Researcher: The target is a DUF6968 family protein from the Burkholderia cepacia complex.

Target sequence: MRKAPMNELRPISHNFSTLVASRNFEFFKDGVSSVILVEVGVPVQDVETIIDLDWRCPVRITDGKLIKVYCAIGVDSYQSLALAFRLVRNILEERAADRGGEIRFLESNSPENLYDC

Starting minibinder sequence: SAEAVVYQDEDGKMMLNIIFGLDPVHIPMEAPLPEQLRMLREFLEKQGVSEEDIEELEELVKELAEAGNDREAMKEVVLKMKEQLRKAYRKLQ

Folding the sequences together gives this model.
């Protein structure tokens, strides 16, 4: 439902258009593995804030049939992109904890291998 | 760097986004004030922010809540929050 116009800002967009980077992560639990595809998109300066117009970096995560776009918000395109990679780590770690399994990339579960390289 | 941003999420709910280095927290401004302050304190304690600086930022969140729908008042508080967050961040460098 739309709020009253006072202090109303345009809601953040979750549109994902142009791919910047992607990675297939593996989720392991009880001897079963599955793939979680993470796609990071081109930052867009379309976040209306109380001060000015900020940047969002979309992150699309495909996990089986579930596809969801998240956005990291930053004051410039550089920060939004950097925050997007932190957001990826936070989402995957939260899902692994919630499901009782672990995230791997290239047979490793070390954070440096998963997110820093 | 440290930043404070007020935006609307995809459902039209007002959000306070605090960024400290590369760690963000998103605080729903429509949540009860005690919940907002708890989220803020938990986040800042994890960052190692001093009790004095946490208390200053808690007062600014209270001021933000008191601004209600006054955009200029909200803007003034957010600018103060940005300044205080940057000060706290520099202490930890």
């Amino acid at each position: 439902m739309r709020k009253a116009p006072m202090n109303e800002l345009r809601p953040i967009s979750h549109n994902f258009s142009t791919l910047v980077a992607s990675r297939n992560f593996e989720f392991f639990k009880d001897g079963v593995s599955s793939v979680i595809l993470v796609e990071v998109g081109v930052p867009v300066q379309d976040v209306e804030t109380i001060i000015d117009l900020d940047w969002r970096c979309p992150v699309r995560i495909t996990d089986g049939k579930l596809i969801k776009v998240y956005c990291a918000i930053g004051v410039d395109s550089y920060q939004s992109l950097a925050l997007a990679f932190r957001l990826v780590r936070n989402i995957l770690e939260e899902r692994a904890a919630d499901r009782g399994g672990e995230i791997r990339f290239l047979e490793s579960n070390s954070p440096e291998n998963l997110y820093d390289c | 760097s440290a930043e404070a941003v007020v935006y609307q999420d995809e459902d039209g709910k007002m959000m306070l986004n605090i960024i400290f280095g590369l760690d963000p927290v998103h605080i729903p401004m429509e949540a009860p004030l005690p919940e907002q302050l708890r989220m803020l304190r938990e986040f800042l304690e994890k960052q190692g922010v001093s009790e004095e600086d946490i208390e200053e930022l808690e007062e600014l969140v209270k001021e933000l809540a008191e601004a209600g729908n006054d955009r200029e008042a909200m803007k003034e508080v957010v600018l103060k929050m940005k300044e205080q967050l940057r000060k706290a961040y520099r202490k930890l460098q």

Modeller: The structures here are modelled, so every effect on binding is a prediction rather than a measurement.

Researcher: What happens with D to P at position 9, L to M at position 22 and L to I at position 79 of the binder?

Modeller: Computed binding goes down sharply, so the starting design stays. Binder M22 settles against target A82 and binder I79 keeps target I51, but binder E10 loses its hydrogen bond and packing with target H14. Proline lacks a backbone NH and may distort the first strand, though its effect is not isolated.

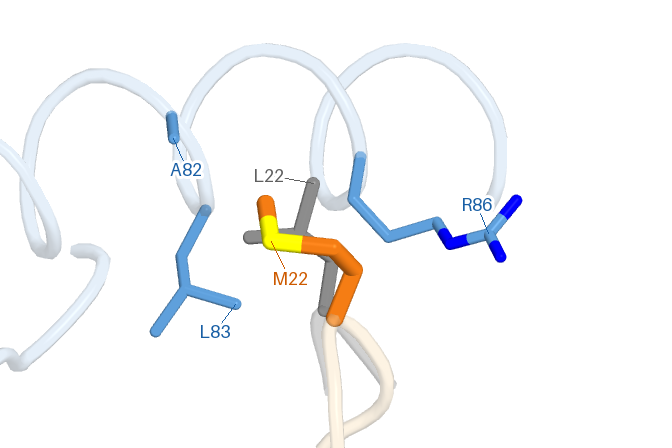
L to M at position 22, with the old side chain gray, the new one orange and target A82, L83 and R86 blue. Throughout, dashed lines are the polar contacts of just the one model drawn; a bond that most other predictions lack is treated as absent in the text.

Researcher: And E to Q at position 3, L to Y at position 22 and K to V at position 75?

Modeller: Predicted affinity is about the same, and none is kept. Binder Q3 still rests on target V75, while binder Y22, like the leucine, only grazes the target helix. Binder V75 adds target I50 to its contact with I51, without evident benefit.

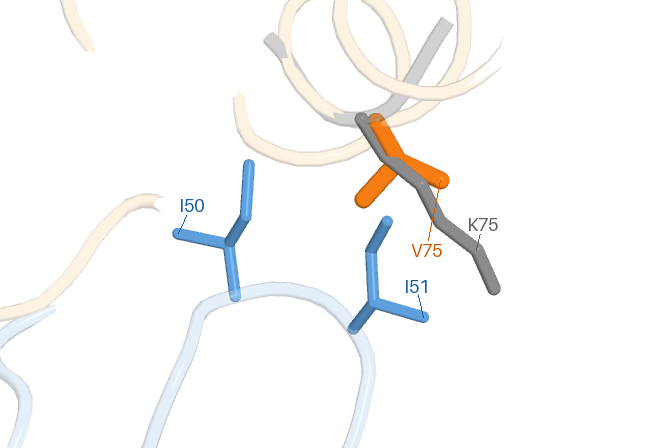
K to V at position 75, beside target I50 and I51.

Researcher: What about S to P at position 1, E to R at position 30 and G to A at position 68?

Modeller: Computed binding holds level, leaving the starting design in place. Binder P1 gives up serine's hydrogen bond to target Q79, while the backbone of binder A68 gains one to target N7, perhaps compensating. Binder position 30 makes no lasting contact either way.

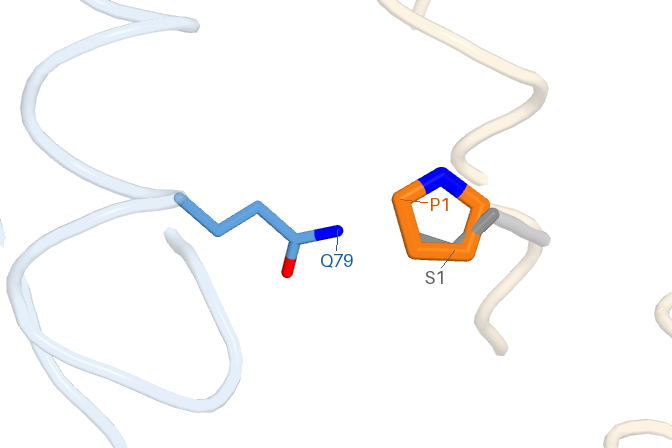
S to P at position 1, near target Q79.

Researcher: How do Q to K at position 8, M to L at position 74 and K to R at position 82 fare?

Modeller: Predicted affinity increases, making this the best design so far. Binder K8 retains contact with target L9 and a backbone hydrogen bond to target I12. In the binder's third helix, L74 stays on target I50, and R82 lies against target I51, which the lysine only brushed. Better coverage of that hydrophobic loop may help, but the credit cannot be divided.

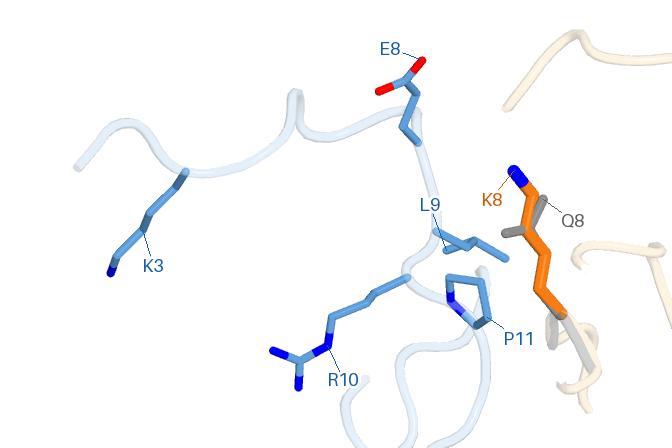
Q to K at position 8, with target L9, R10 and P11.

Researcher: From there, K to E at position 8, E to K at position 10 and L to A at position 74?

Modeller: Computed binding goes down, and the variant is dropped. Binder E8 adds contact with target P11, but binder K10 lacks glutamate's hydrogen bond to target H14, and the small binder A74 hardly reaches target I50. Those losses or the charge reversals could be responsible.

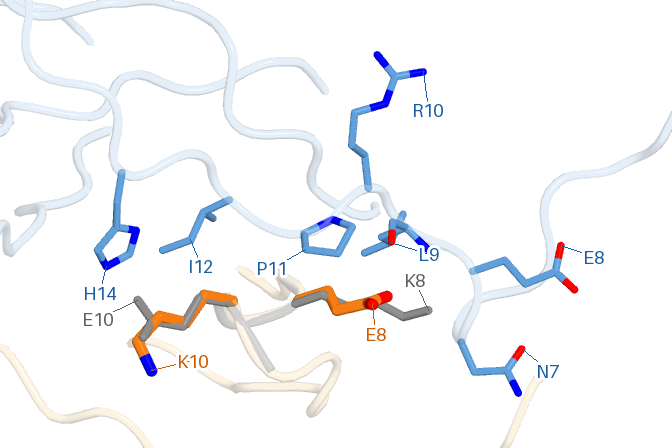
K to E at position 8 and E to K at position 10, with target L9, P11, I12 and H14.

Researcher: What of V to H at position 6, D to M at position 9 and I to Q at position 19?

Modeller: Predicted affinity decreases greatly, and none is kept. The binder cannot be placed reliably, so there are no new contacts to interpret. Binder V6 and I19 previously lay against target I50 and L83, respectively, and polar replacements plausibly suit those hydrophobic partners poorly.

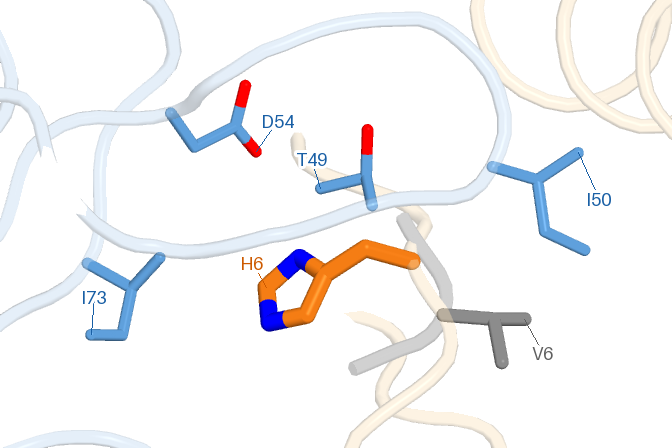
V to H at position 6, with target T49, I50, D54 and I73.

Researcher: And V to I at position 5, D to E at position 9 and D to N at position 23?

Modeller: Computed binding goes up, and all three carry forward. Valine touched only target T49, whereas binder I5, a carbon larger, also reaches target I73, G74 and V75. The longer binder E9 meets target I12 and takes over the hydrogen bond to target H14 from binder E10. Binder N23 trades a salt bridge with target R86 for a hydrogen bond. Fuller packing along the first strand is a plausible reason.

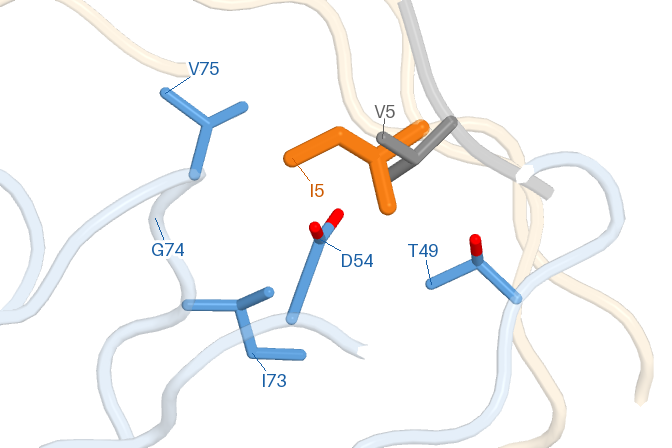
V to I at position 5, with target T49, I73, G74 and V75.

Researcher: What follows from I to A at position 5, D to E at position 70 and K to L at position 75?

Modeller: Predicted affinity decreases, so these are discarded. Binder A5 retreats to target T49 alone, probably leaving space unfilled. Binder L75 adds contact with target I50 and binder E70 skims target P5, evidently without making up the difference.

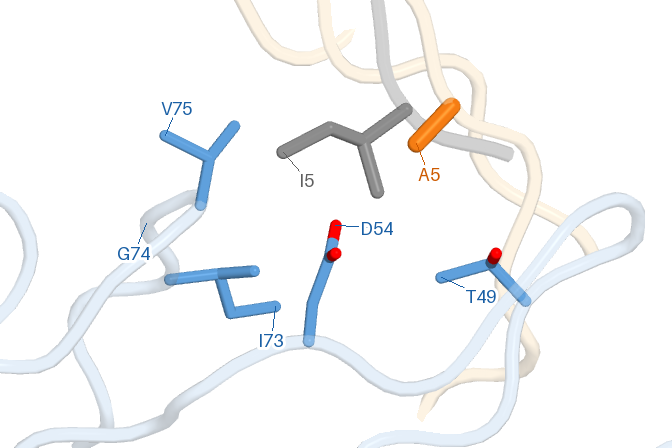
I to A at position 5, with target T49, I73, G74 and V75.

Researcher: How about K to Q at position 8, L to G at position 22 and L to E at position 79?

Modeller: Computed binding goes down against the best design so far, which stands. Binder Q8 loses lysine's hydrogen bonds to the backbone of target N7 and L9. Binder G22 has no side chain to cover target A82 and L83, and binder E79 puts a charge against hydrophobic target I51. Each could contribute.

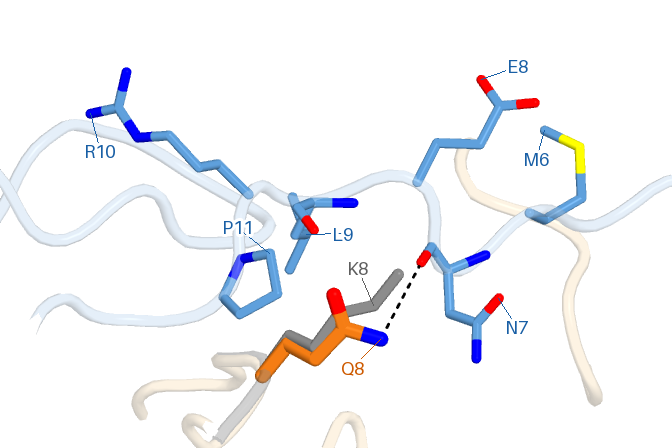
K to Q at position 8, with target N7, L9 and P11.

Researcher: And E to D at position 9, N to T at position 17 and K to E at position 87?

Modeller: Predicted affinity is essentially unchanged, and nothing is adopted. The shorter binder D9 loses its hydrogen bond to target H14, but binder E10 resumes that role, suggesting these neighbours can cover for each other. Binder T17 and E87 make no persistent target contact.

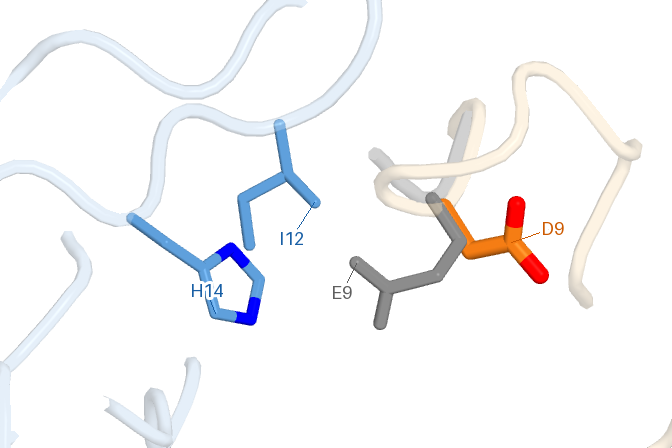
E to D at position 9, beside target I12 and H14.

Researcher: What do E to R at position 10, N to Y at position 69 and R to V at position 71 do?

Modeller: They leave computed binding about level and are not retained. Binder R10 still leans on target H14, binder Y69 meets target N7, and binder position 71 switches from target I50 to P5. These positions appear tolerant of varied chemistry.

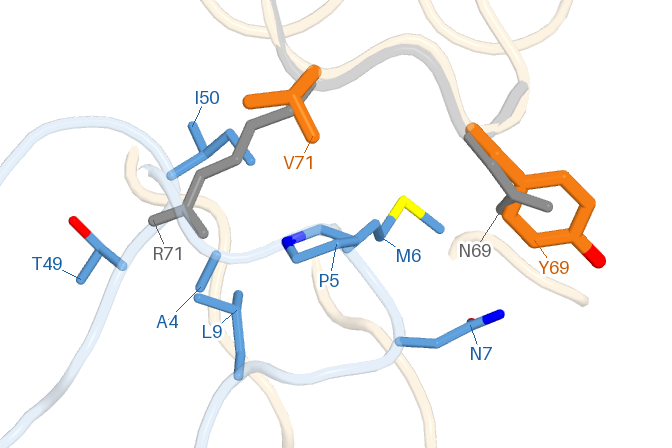
R to V at position 71 and N to Y at position 69, with target P5, N7 and I50.

Researcher: What about Y to W at position 7, I to P at position 19 and L to I at position 74?

Modeller: There is a large decrease in predicted affinity, and the variant is set aside. Binder W7 and I74 keep their predecessors' partners, but binder P19 loses target Q79 and L83, and binder S1 loses its hydrogen bond to that glutamine. Proline is the likeliest cause, as it removes packing and may disturb the second strand.

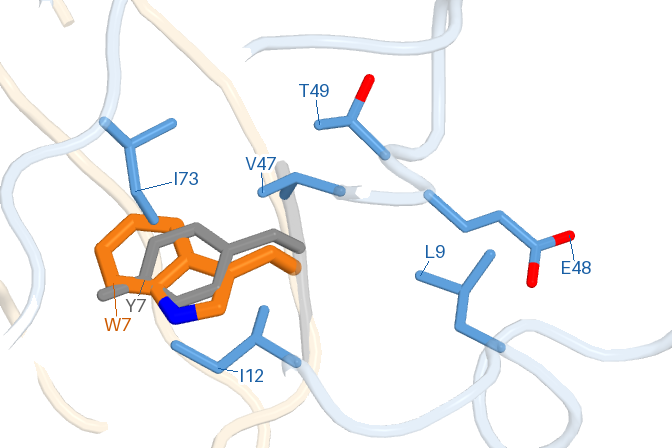
Y to W at position 7, with target I12 and I73.

Researcher: And S to D at position 1, I to F at position 19 and L to F at position 22?

Modeller: Computed binding goes down, so none carries forward. Binder F19 additionally reaches target I73 and V75, but binder D1 loses the hydrogen bond to target Q79, and binder F22 loses target L83 and a backbone hydrogen bond to target R86. The rings may shift the binder, since its K8 and M14 also lose contacts.

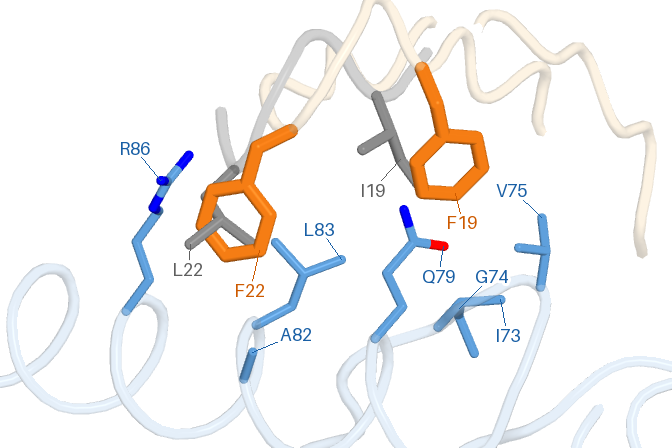
I to F at position 19 and L to F at position 22, with target I73, V75, Q79, A82, L83 and R86.

Researcher: How do N to R at position 23, N to W at position 69 and L to Y at position 74 compare?

Modeller: Predicted affinity hardly moves, and the best design so far remains. Binder R23 replaces a hydrogen bond to target R86 with a nearby like charge. Binder W69 covers target P5 and M6, possibly offsetting that, while binder Y74 keeps target M6 and I50.

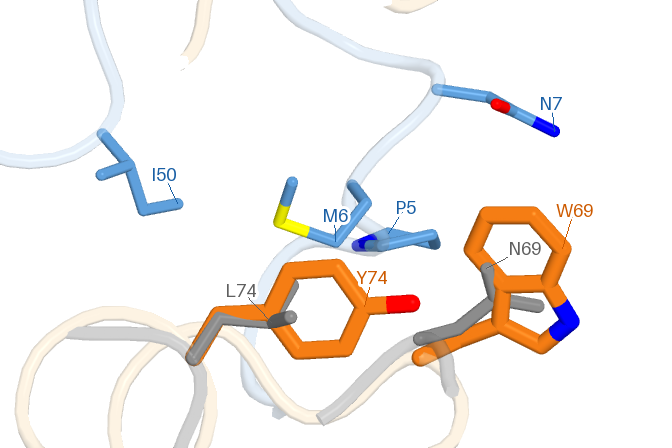
N to W at position 69 and L to Y at position 74, with target P5, M6 and I50.

Researcher: What does P to V at position 24 do alone?

Modeller: Computed binding goes up, and V24 joins the best design so far. Both residues touch target L83, so the contacts do not explain the gain. Valine favors extended backbones and may suit the binder's third strand better.

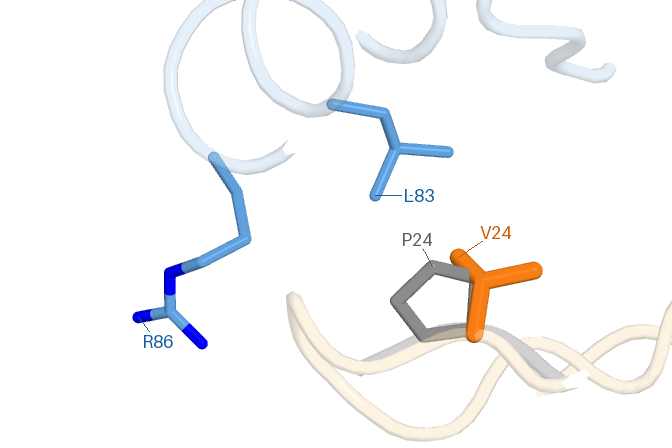
P to V at position 24, beside target L83 and R86.

Researcher: Then E to A at position 10, L to N at position 22 and V to P at position 24?

Modeller: Predicted affinity decreases, and these are dropped. Binder A10 only brushes target H14, binder N22 moves from target A82 to R86, and binder P24 has no stable contact here. Undoing the valine probably accounts for some of the decline.

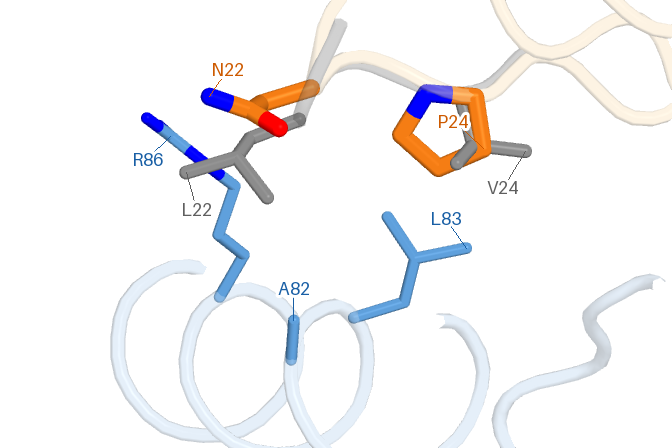
L to N at position 22 and V to P at position 24, with target A82, L83 and R86.

Researcher: And E to D at position 9, V to T at position 24 and L to Q at position 74?

Modeller: No clear change appears in computed binding, so nothing is kept. Binder T24, branched like valine, holds target L83, which fits the strand explanation. Binder E10 again takes over the hydrogen bond to target H14. Binder Q74 loses target M6 and most contact with I50, suggesting leucine is dispensable there.

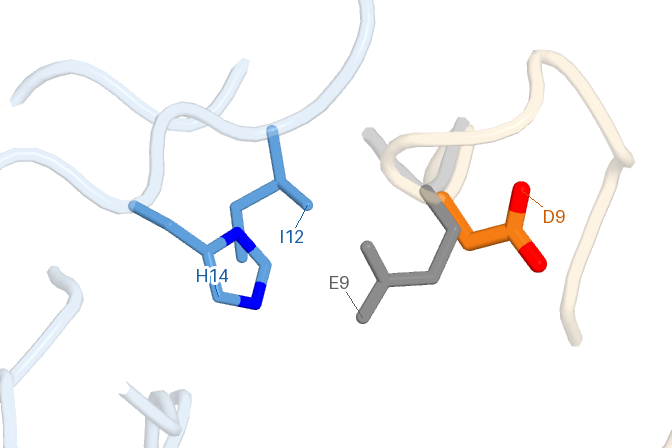
E to D at position 9, with target I12 and H14.

Researcher: What comes of I to F at position 5, L to G at position 22 and R to E at position 71?

Modeller: Computed binding goes down, and the variant is discarded. Binder F5 keeps target T49 and I73 but loses G74, so a flat ring may fit less well than isoleucine. Binder G22 gives up target A82 while gaining a backbone hydrogen bond to target R86. Binder E71 leaves target I50 for a salt bridge with target K3.

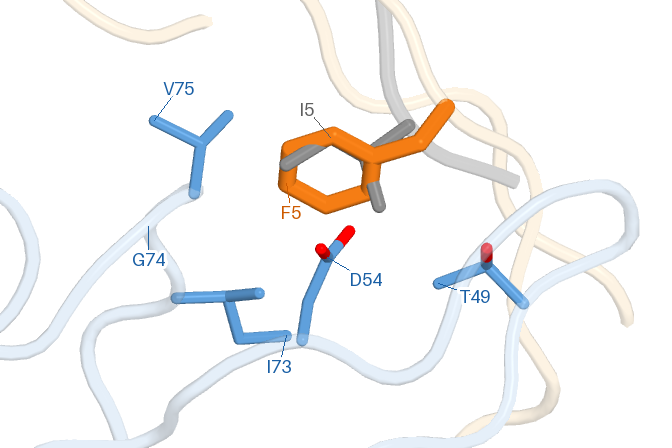
I to F at position 5, with target T49, I73 and G74.

Researcher: How about K to S at position 8, M to L at position 14 and L to A at position 22?

Modeller: Predicted affinity decreases, so none is adopted. Binder S8 keeps its backbone pairing with target I12 but loses the hydrogen bonds to target N7 and L9. Binder L14 loses target L9, and binder A22 loses target A82. All three side chains are shorter, so lost reach is a reasonable explanation.

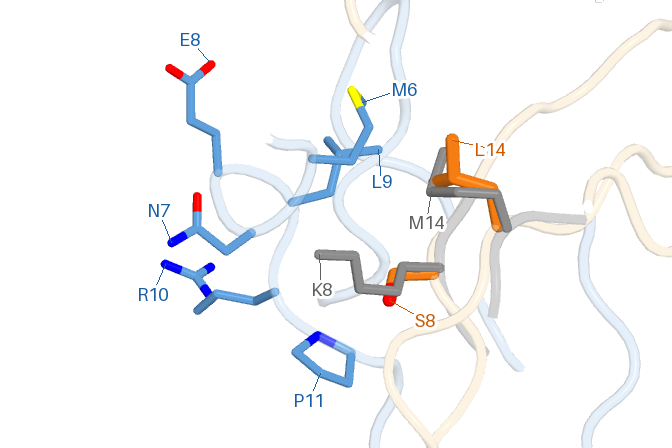
K to S at position 8 and M to L at position 14, with target M6, N7, L9 and P11.

Researcher: Which design is best overall?

Modeller: The one carrying I5, K8, E9, N23, V24, L74 and R82. Its predicted affinity is far above the starting design's, and its interface is modelled with confidence.

Final sequence: SAEAIVYKEEDGKMMLNIIFGLNVVHIPMEAPLPEQLRMLREFLEKQGVSEEDIEELEELVKELAEAGNDREALKEVVLKMREQLRKAYRKLQ

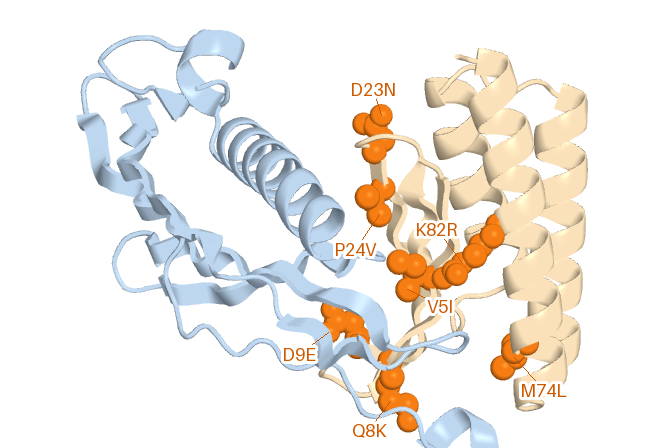
The final complex, with the target pale blue, the binder pale orange and side chains that differ from the start as orange spheres.

Researcher: What does this target want from a binder?

Modeller: The predictions favor a first strand held by backbone hydrogen bonds, from binder V6 to target I50 and binder K8 to target I12. Along it, they favor isoleucine at position 5 against target T49, I73 and G74, and lysine at 8 reaching the backbone of target N7 and L9. A glutamate at either binder position 9 or 10 can serve target H14.

Facing target A82 and L83, the favored binder residues are isoleucine at 19, leucine at 22 and valine or threonine at 24. The binder's third helix covers target I50 and I51 with aliphatic side chains and the long stems of lysine and arginine, with some latitude at 71, 74 and 75.

The predictions argue against proline in the binder's strands, alanine or phenylalanine at 5, shorter residues at 8, tiny ones at 22, and polar ones at 6 or 19. Only valine in place of proline at 24 is assessed alone, so the other preferences are inferred from combined replacements.